# A minibinder against a Pseudomonas Ig-like domain

The target was a bacterial Ig-like domain-containing protein from Pseudomonas.

Target sequence: MSVDKNAVPAITSVKDDQGSEIPNGGATTATSVQLNGLAGAGENVQILDGVVVRGQVVATAAGHWALSLTGLTRAPHSITARGEAGFSPARTFTVIAGK

Starting binder sequence: SEEELEREMERLIKRFEEITEGGGATDEDIREQEELLKEYARLMEKLKNKKEAEALYQIMKNYLDHAKRAREILKKLEENQ

Predicted structure:
């Protein structure tokens, strides 16, 4: 979906600090996550949490990108990836209190 | 003017962002963000070219929809304790 030129990026996985997948709409006690996704080869991708830009990465020649987000608040988060064609679908999760 | 519209809309986005970064997702936070989004939409309809504004509107709307769902789930979990 998001690897063709003129296609929006995709967020393909969100993993917690133990390497476990956080499903879309899921909950985690982790305050750091690793995002992985797809975009056009060499494409500049902005990563947003809500309207806040949290980082910027360049997709590899194979169209892959990754970014770690740290310091996540105990709150709902809605992540999007922005490329030249626009924004990915949102990937959501909620950071809840741990023990 | 178009410049005035854009400045006011930027102010609304900034306030929406501040609420989100402050932890967010209380009932009061959601209510305020709903009002900010309504005003943003009203101003956006006055723009000559609203393509970028519509994309940002959708980003804020997606966050808010998720925050409402998260708030409802947490409330239900607390009720069952």
């Amino acid at each position: 979906m998001s690897v063709d030129k003129n296609a929006v990026p995709a967020i393909t996985s969100v993993k917690d600090d133990q390497g476990s997948e956080i499903p879309n709409g899921g909950a985690t006690t982790a305050t750091s996550v690793q995002l992985n996704g797809l975009a056009g080869a060499g494409e500049n991708v902005q990563i947003l949490d809500g309207v806040v830009v949290r980082g910027q990465v360049v997709a590899t020649a194979a169209g892959h990108w990754a970014l770690s987000l740290t310091g996540l608040t105990r709150a709902p988060h809605s992540i999007t990836a922005r490329g030249e064609a626009g924004f990915s679908p949102a990937r959501t999760f909620t950071v809840i209190a741990g023990k | 003017s178009e410049e005035e519209l854009e400045r006011e809309m930027e102010r609304l986005i900034k306030r929406f962002e501040e609420i989100t970064e402050g932890g967010g997702a209380t009932d009061e936070d959601i209510r305020e963000q709903e009002e900010l989004l309504k005003e943003y939409a009203r101003l956006m309809e006055k723009l000559k070219n609203k393509k970028e504004a519509e994309a940002l509107y959708q980003i804020m709307k997606n966050y808010l929809d998720h925050a409402k769902r998260a708030r409802e789930i947490l409330k239900k979990l607390e009720e069952n304790q």

Every structure and effect described here came from computational prediction, not from measurement.

## Helix 3 and the target's strands

The first mutant combined H66N and L74F in the binder's third helix. H66 had hydrogen-bonded to the backbone of target H77 and F93 and lain against P76 and T92, while L74 grazed target I96. In this binder, the pair was predicted to boost binding greatly, and the mutant became the incumbent, the design on which further edits were made. N66 kept the backbone bonds with less bulk, F74 met target T94, and binder N62, R69 and L77 gained contacts with target A90, G25 and I96, respectively. The helix may have seated better, though neither edit could be credited alone.

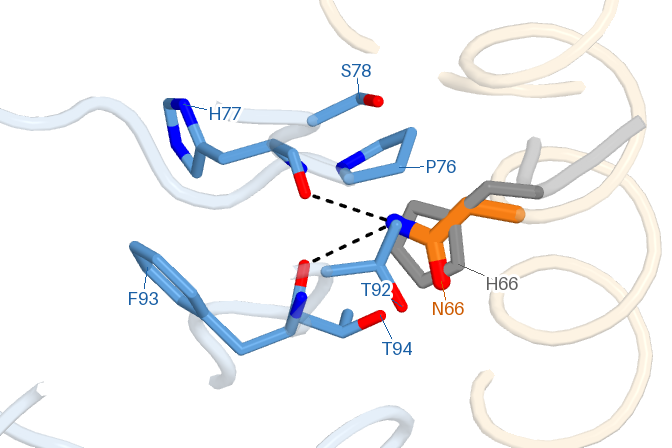
H66N near target H77, T92 and F93, with the old side chain gray, the new one orange and target residues blue. Each close-up shows one of several predicted models, with close polar atoms joined by dashes; the text counts only contacts that most of the models share.

Y63R replaced a helix 3 ring that rested on target P76 and S78. The modelled interaction suffered severely, and Y63 stayed. No reliable binding arrangement emerged. A flexible, charged arginine was probably a poor substitute for an aromatic face against proline.

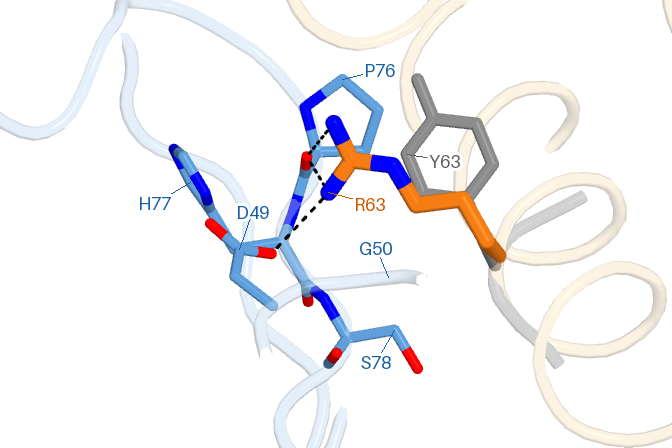
Y63R beside target G50, P76 and S78.

E52A shortened a glutamate early in helix 3 that just reached target R82. Relative to the incumbent, it made a poorer predicted binder and was dropped. A52 had no lasting target contact, suggesting that even a loosely placed negative charge near the arginine had been useful.

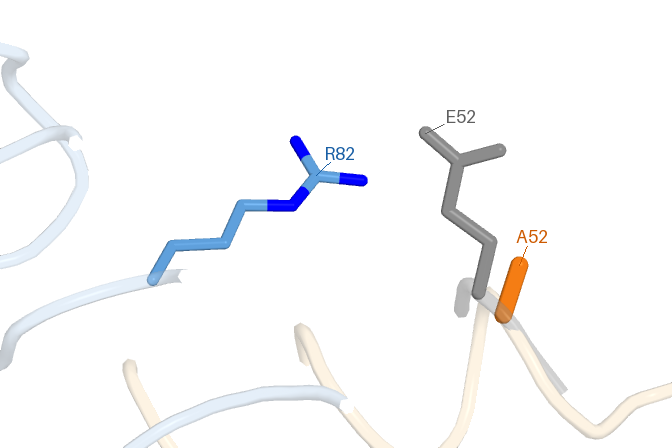
E52A opposite target R82.

N62D put a charge on a helix 3 residue lying against target A90. Predicted binding was improved, and this mutant became the incumbent. D62 still touched A90, while binder R69 lost its contact with target G25. An electrostatic benefit was possible, but the contacts did not explain the gain.

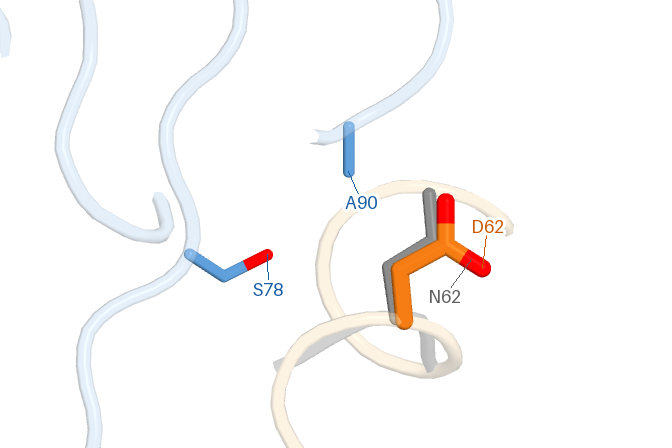
N62D near target S78 and A90.

## Around target P76 and the T92–I96 stretch

I73Y changed a helix 3 residue that skimmed target A27, T94 and I96. The edit sharply reduced computed binding and was discarded. Y73 found no stable partner and binder L77 left target I96, despite contacts gained elsewhere. The longer ring may have unsettled this end of the helix.

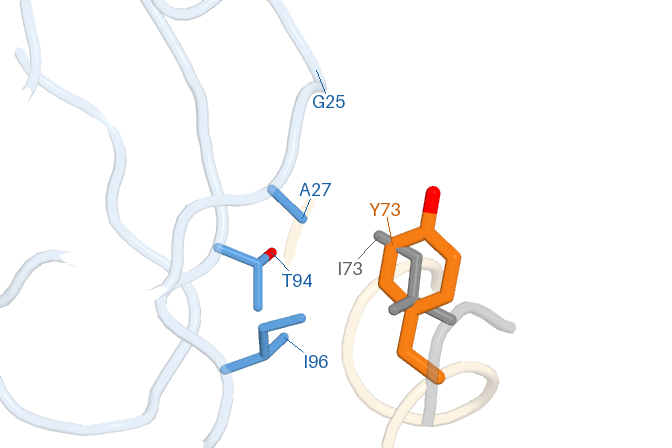
I73Y near target A27, T94 and I96.

K51E, N66T and F74L came together in helix 3. K51 had no regular partner, N66 bonded to the backbone of target H77 and F93, and F74 lay on target T94. The predicted interaction suffered badly, leaving the incumbent in place. T66 touched target P76 and T92 without the backbone bonds, E51 and L74 held no contact, and binder L77 lost target I96. Any of these losses could have contributed.

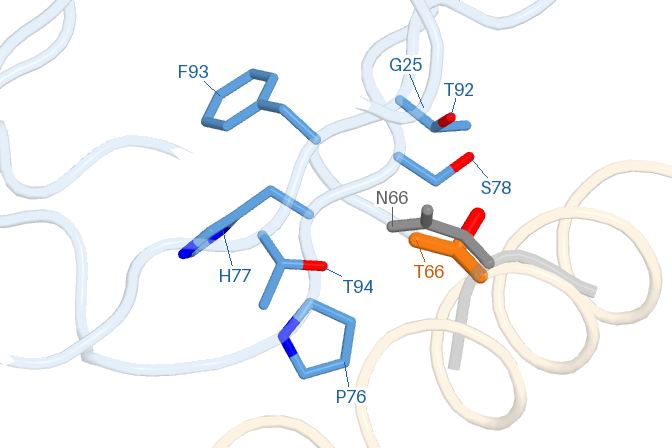
N66T among target P76, H77, T92 and F93.

The next mutant joined E17D in helix 1 to A67T and A70L in helix 3. E17 had touched target V51 and V52, both alanines sat against target P76, and A70 also met T94. The result was a far poorer predicted binder than the incumbent and was set aside. No dependable complex was obtained. Larger side chains may have crowded the proline, although E17D could also have mattered.

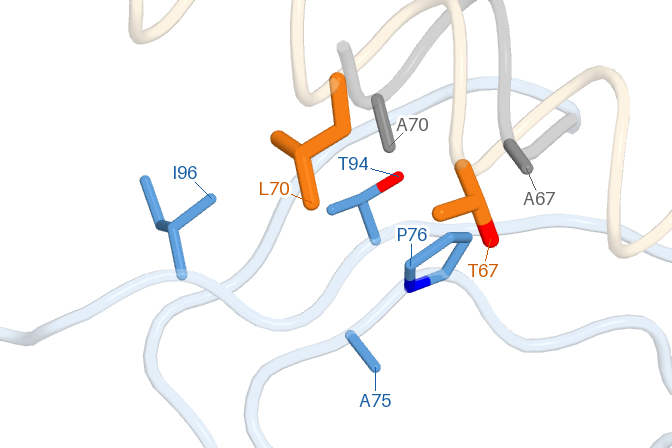
A70L and A67T facing target P76 and T94.

I13V in helix 1 and D27E in helix 2 accompanied N66H. I13 had touched target V51, D27 had no steady partner, and N66 held the target backbone. Modelled binding was heavily impaired, and the edits were rejected. V13 kept its contact, and H66 kept the backbone bonds while adding one to target T94, but binder R69 lost a hydrogen bond to target T92. The backbone bonds alone were apparently not enough.

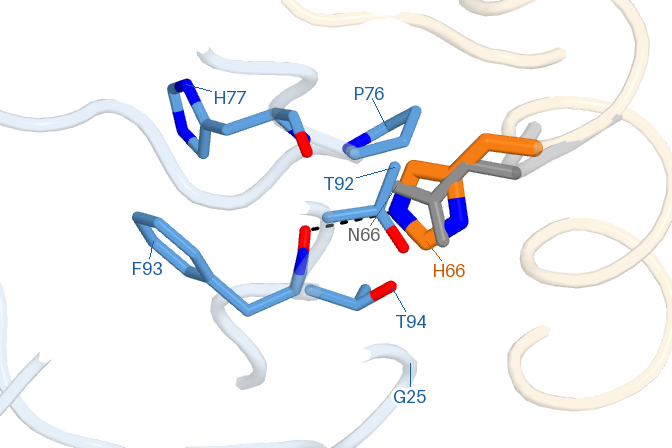
N66H near target H77, T92, F93 and T94.

A25M, in a binder loop, was combined with R69Q and I73A. A25 had rested on target P76, R69 bonded to target T92, and I73 brushed target A27, T94 and I96. Together they were predicted to reduce binding greatly, and none was kept. The binder could not be placed with confidence, so crowding at the loop and lost support along helix 3 both remained plausible.

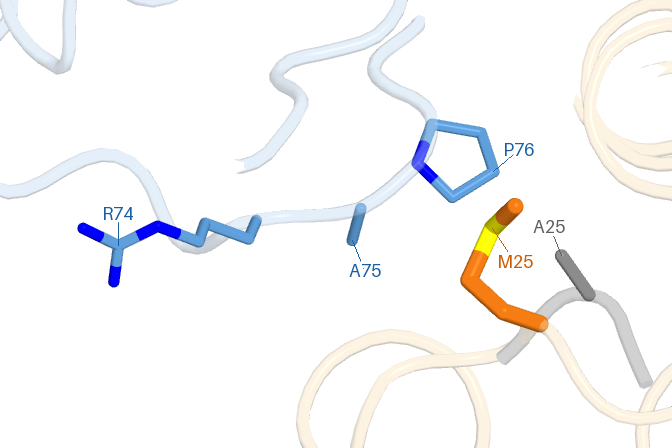
A25M beside target R74, A75 and P76.

## The backbone of target H77 and F93

A53G, N66H and A67S altered helix 3 at a residue without steady contact, the backbone-binding asparagine and an alanine on target P76. The computed interaction suffered greatly, and the incumbent stood. H66 again bonded to target H77, F93 and T94, binder R69 again lost its bond to target T92, and S67 only grazed P76. Histidine may have disturbed its neighbour, and glycine may have loosened the helix.

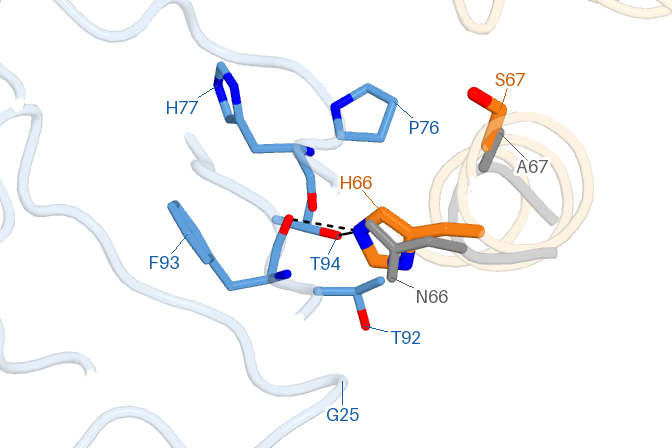
N66H and A67S near target P76, H77 and F93.

N66E changed only the residue bonded to the backbone of target H77 and F93. It made a poorer predicted binder than the incumbent and was not retained. E66 bonded instead to target T92 and T94. An amide can both donate and accept hydrogen bonds, whereas a carboxylate only accepts, which probably prevented glutamate from reproducing the original pairing.

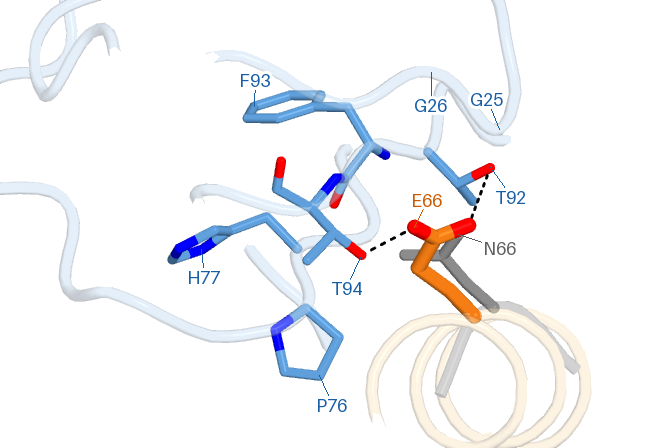
N66E among target H77, T92, F93 and T94.

N66L and A67F placed hydrophobic groups at the backbone-binding position and at its neighbour on target P76. Predicted binding was severely impaired, and both were dropped. The model gave no trustworthy arrangement. Leucine's side chain cannot hydrogen-bond, and phenylalanine was probably too large for the alanine's space.

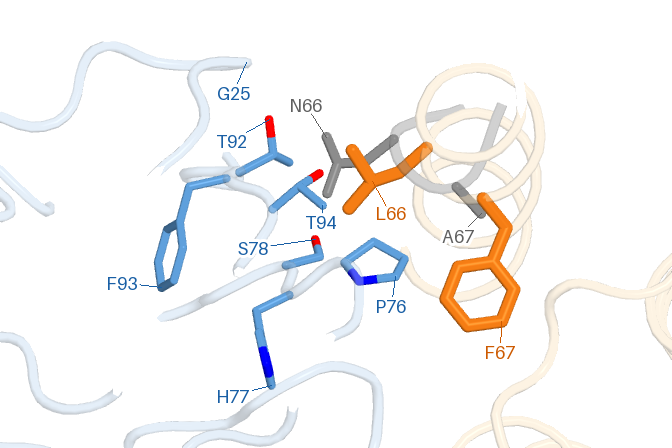
N66L and A67F facing target P76, H77 and F93.

## The patch at target T94 and I96

F74N and L77E introduced polar groups late in helix 3, where F74 covered target T94 and L77 met target I96. In this binder, they strongly reduced expected binding and were discarded. No convincing complex remained, possibly because this patch needed nonpolar cover.

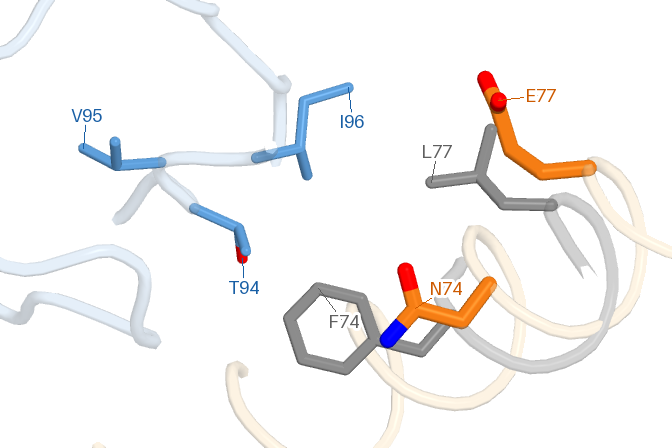
F74N and L77E near target T94, V95 and I96.

L77F alone enlarged the leucine lying on target I96. The modelled interaction suffered greatly, so leucine stayed. F77 still touched I96, leaving the loss unexplained by contacts. Side-chain shape may have mattered as well as hydrophobicity.

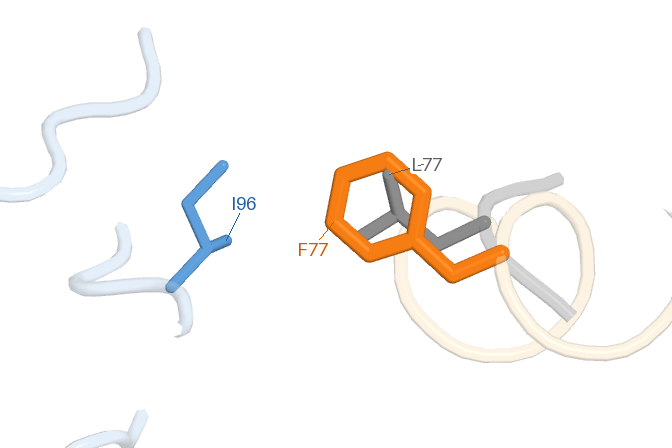
L77F beside target I96.

## Target P76 and the helices behind the interface

Y63W and N66L changed the ring on target P76 and S78 and the amide bonded to the target backbone. Relative to the incumbent, the pair made a much poorer predicted binder and was rejected. Its placement was uncertain. Loss of the amide might have sufficed, so tryptophan could not be judged separately.

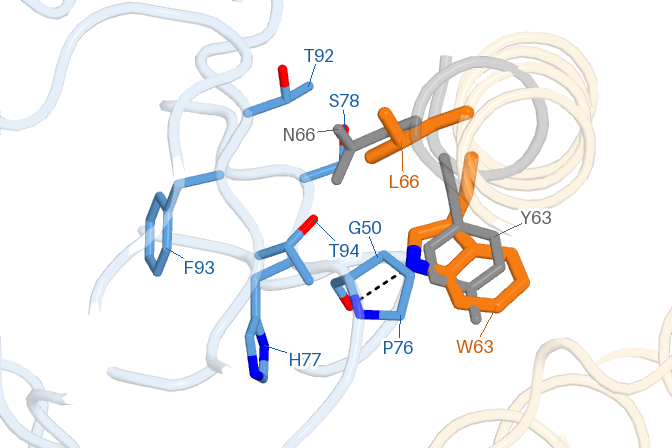
N66L and Y63W near target P76, H77, S78 and F93.

A25M and N66A enlarged the loop residue on target P76 and trimmed the backbone-binding asparagine. Computed binding was greatly impaired, and the incumbent remained. M25 reached target A75 as well as P76, showing that methionine could be accommodated, while A66 touched only target T92. Added packing apparently failed to make up for the missing backbone bonds.

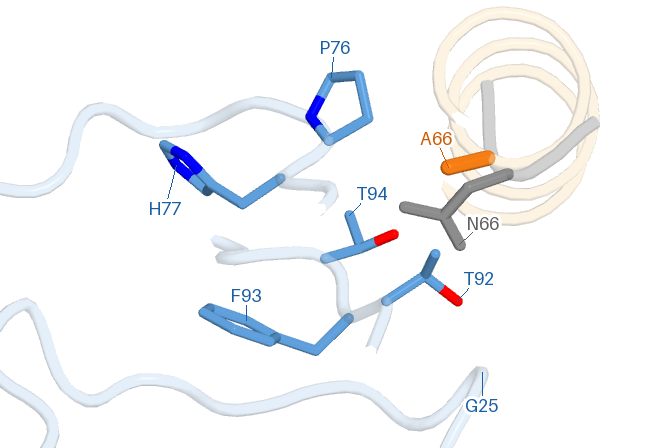
N66A near target H77, T92 and F93.

D27E and L37I in helix 2 came with K61L in helix 3, all at positions without steady target contact. They were predicted to boost binding, and the mutant became the incumbent. The new residues also stayed clear of the target. However, binder F16 met target V51 as binder E17 left it, E52 formed a salt bridge with target R82, and Y63 bonded to the backbone of target P76. An indirect adjustment of the helices seemed likely, with no single edit identifiable as the cause.

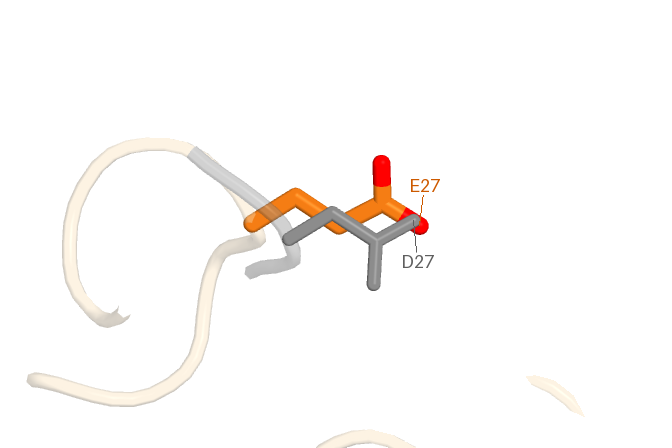
D27E, with no target residue close enough to be drawn.

A67M lengthened a helix 3 alanine lying against target P76. The predicted interaction suffered, and alanine was retained. M67 only skimmed the proline, although binder Y63 gained contact with target G50. As the earlier replacements also suggested, a small nonpolar group probably fitted best.

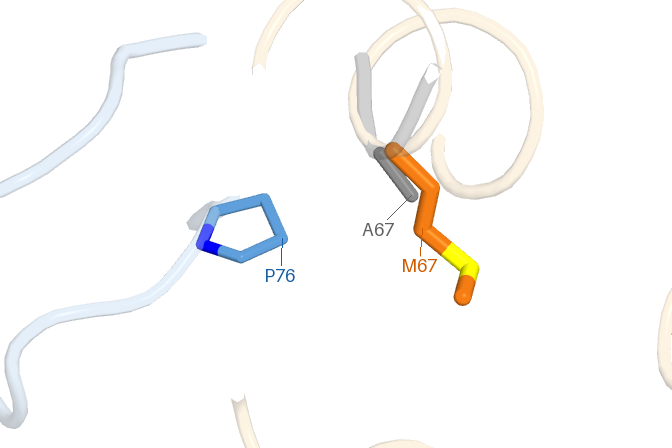
A67M beside target P76.

D62N, N66H and F74L restored starting residues where D62 touched target A90, N66 held the target backbone, and F74 now covered target T94 and I96. They made a far poorer predicted binder than the incumbent and were not adopted. H66 kept the backbone bonds, but N62 merely brushed target S78 and A90, and L74 had no lasting contact. Looser packing along helix 3 was a plausible cause.

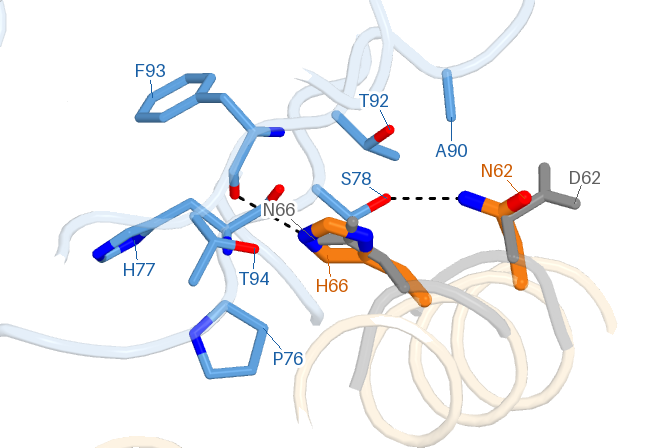
N66H and D62N near target H77, S78, A90 and F93.

## What the target favored

The best design carried D27E, L37I, K61L, N62D, H66N and L74F. Its complex was modelled with confidence, and it was predicted to bind far better than the starting design.

Final binder sequence: SEEELEREMERLIKRFEEITEGGGATEEDIREQEELIKEYARLMEKLKNKKEAEALYQIMLDYLDNAKRAREIFKKLEENQ

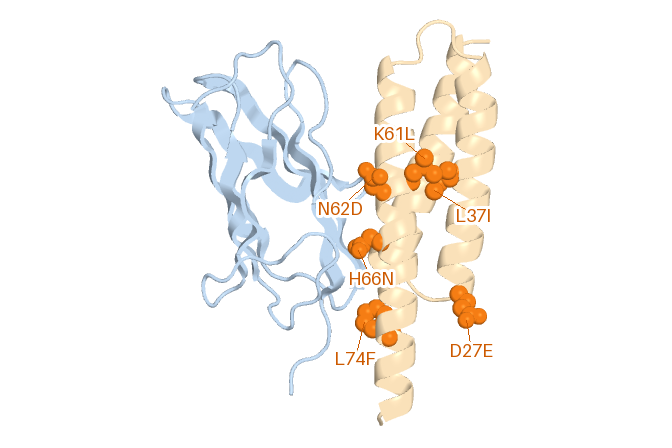
The whole final complex, with the target pale blue, the binder pale orange and side chains that differ from the start as orange spheres.

The predictions favored a helix laid along the target's strands, with a compact amide at binder position 66 bonding to the backbone of target H77 and F93. Around target P76 they favored the binder's aromatic Y63 and small A25, A67 and A70. Binder F74 and L77 supplied nonpolar cover for target T94 and I96, while acidic E52 and D62 suited target R82 and the surface near A90. Binder I13, F16, E17, E21, A55 and I59 extended the interface over target G50–V52, R54 and F87, though their preferences were little explored.

The predictions disfavored arginine at binder position 63, glutamate at 66, methionine at 67, tyrosine at 73, phenylalanine at 77 and alanine at 52. Every mutant that gave up N66 or F74 fared worse, although most carried other edits too. Extra contacts often accompanied weaker predicted binding, so the results favored preserving the close fit of helix 3, with room for gains at positions away from the interface.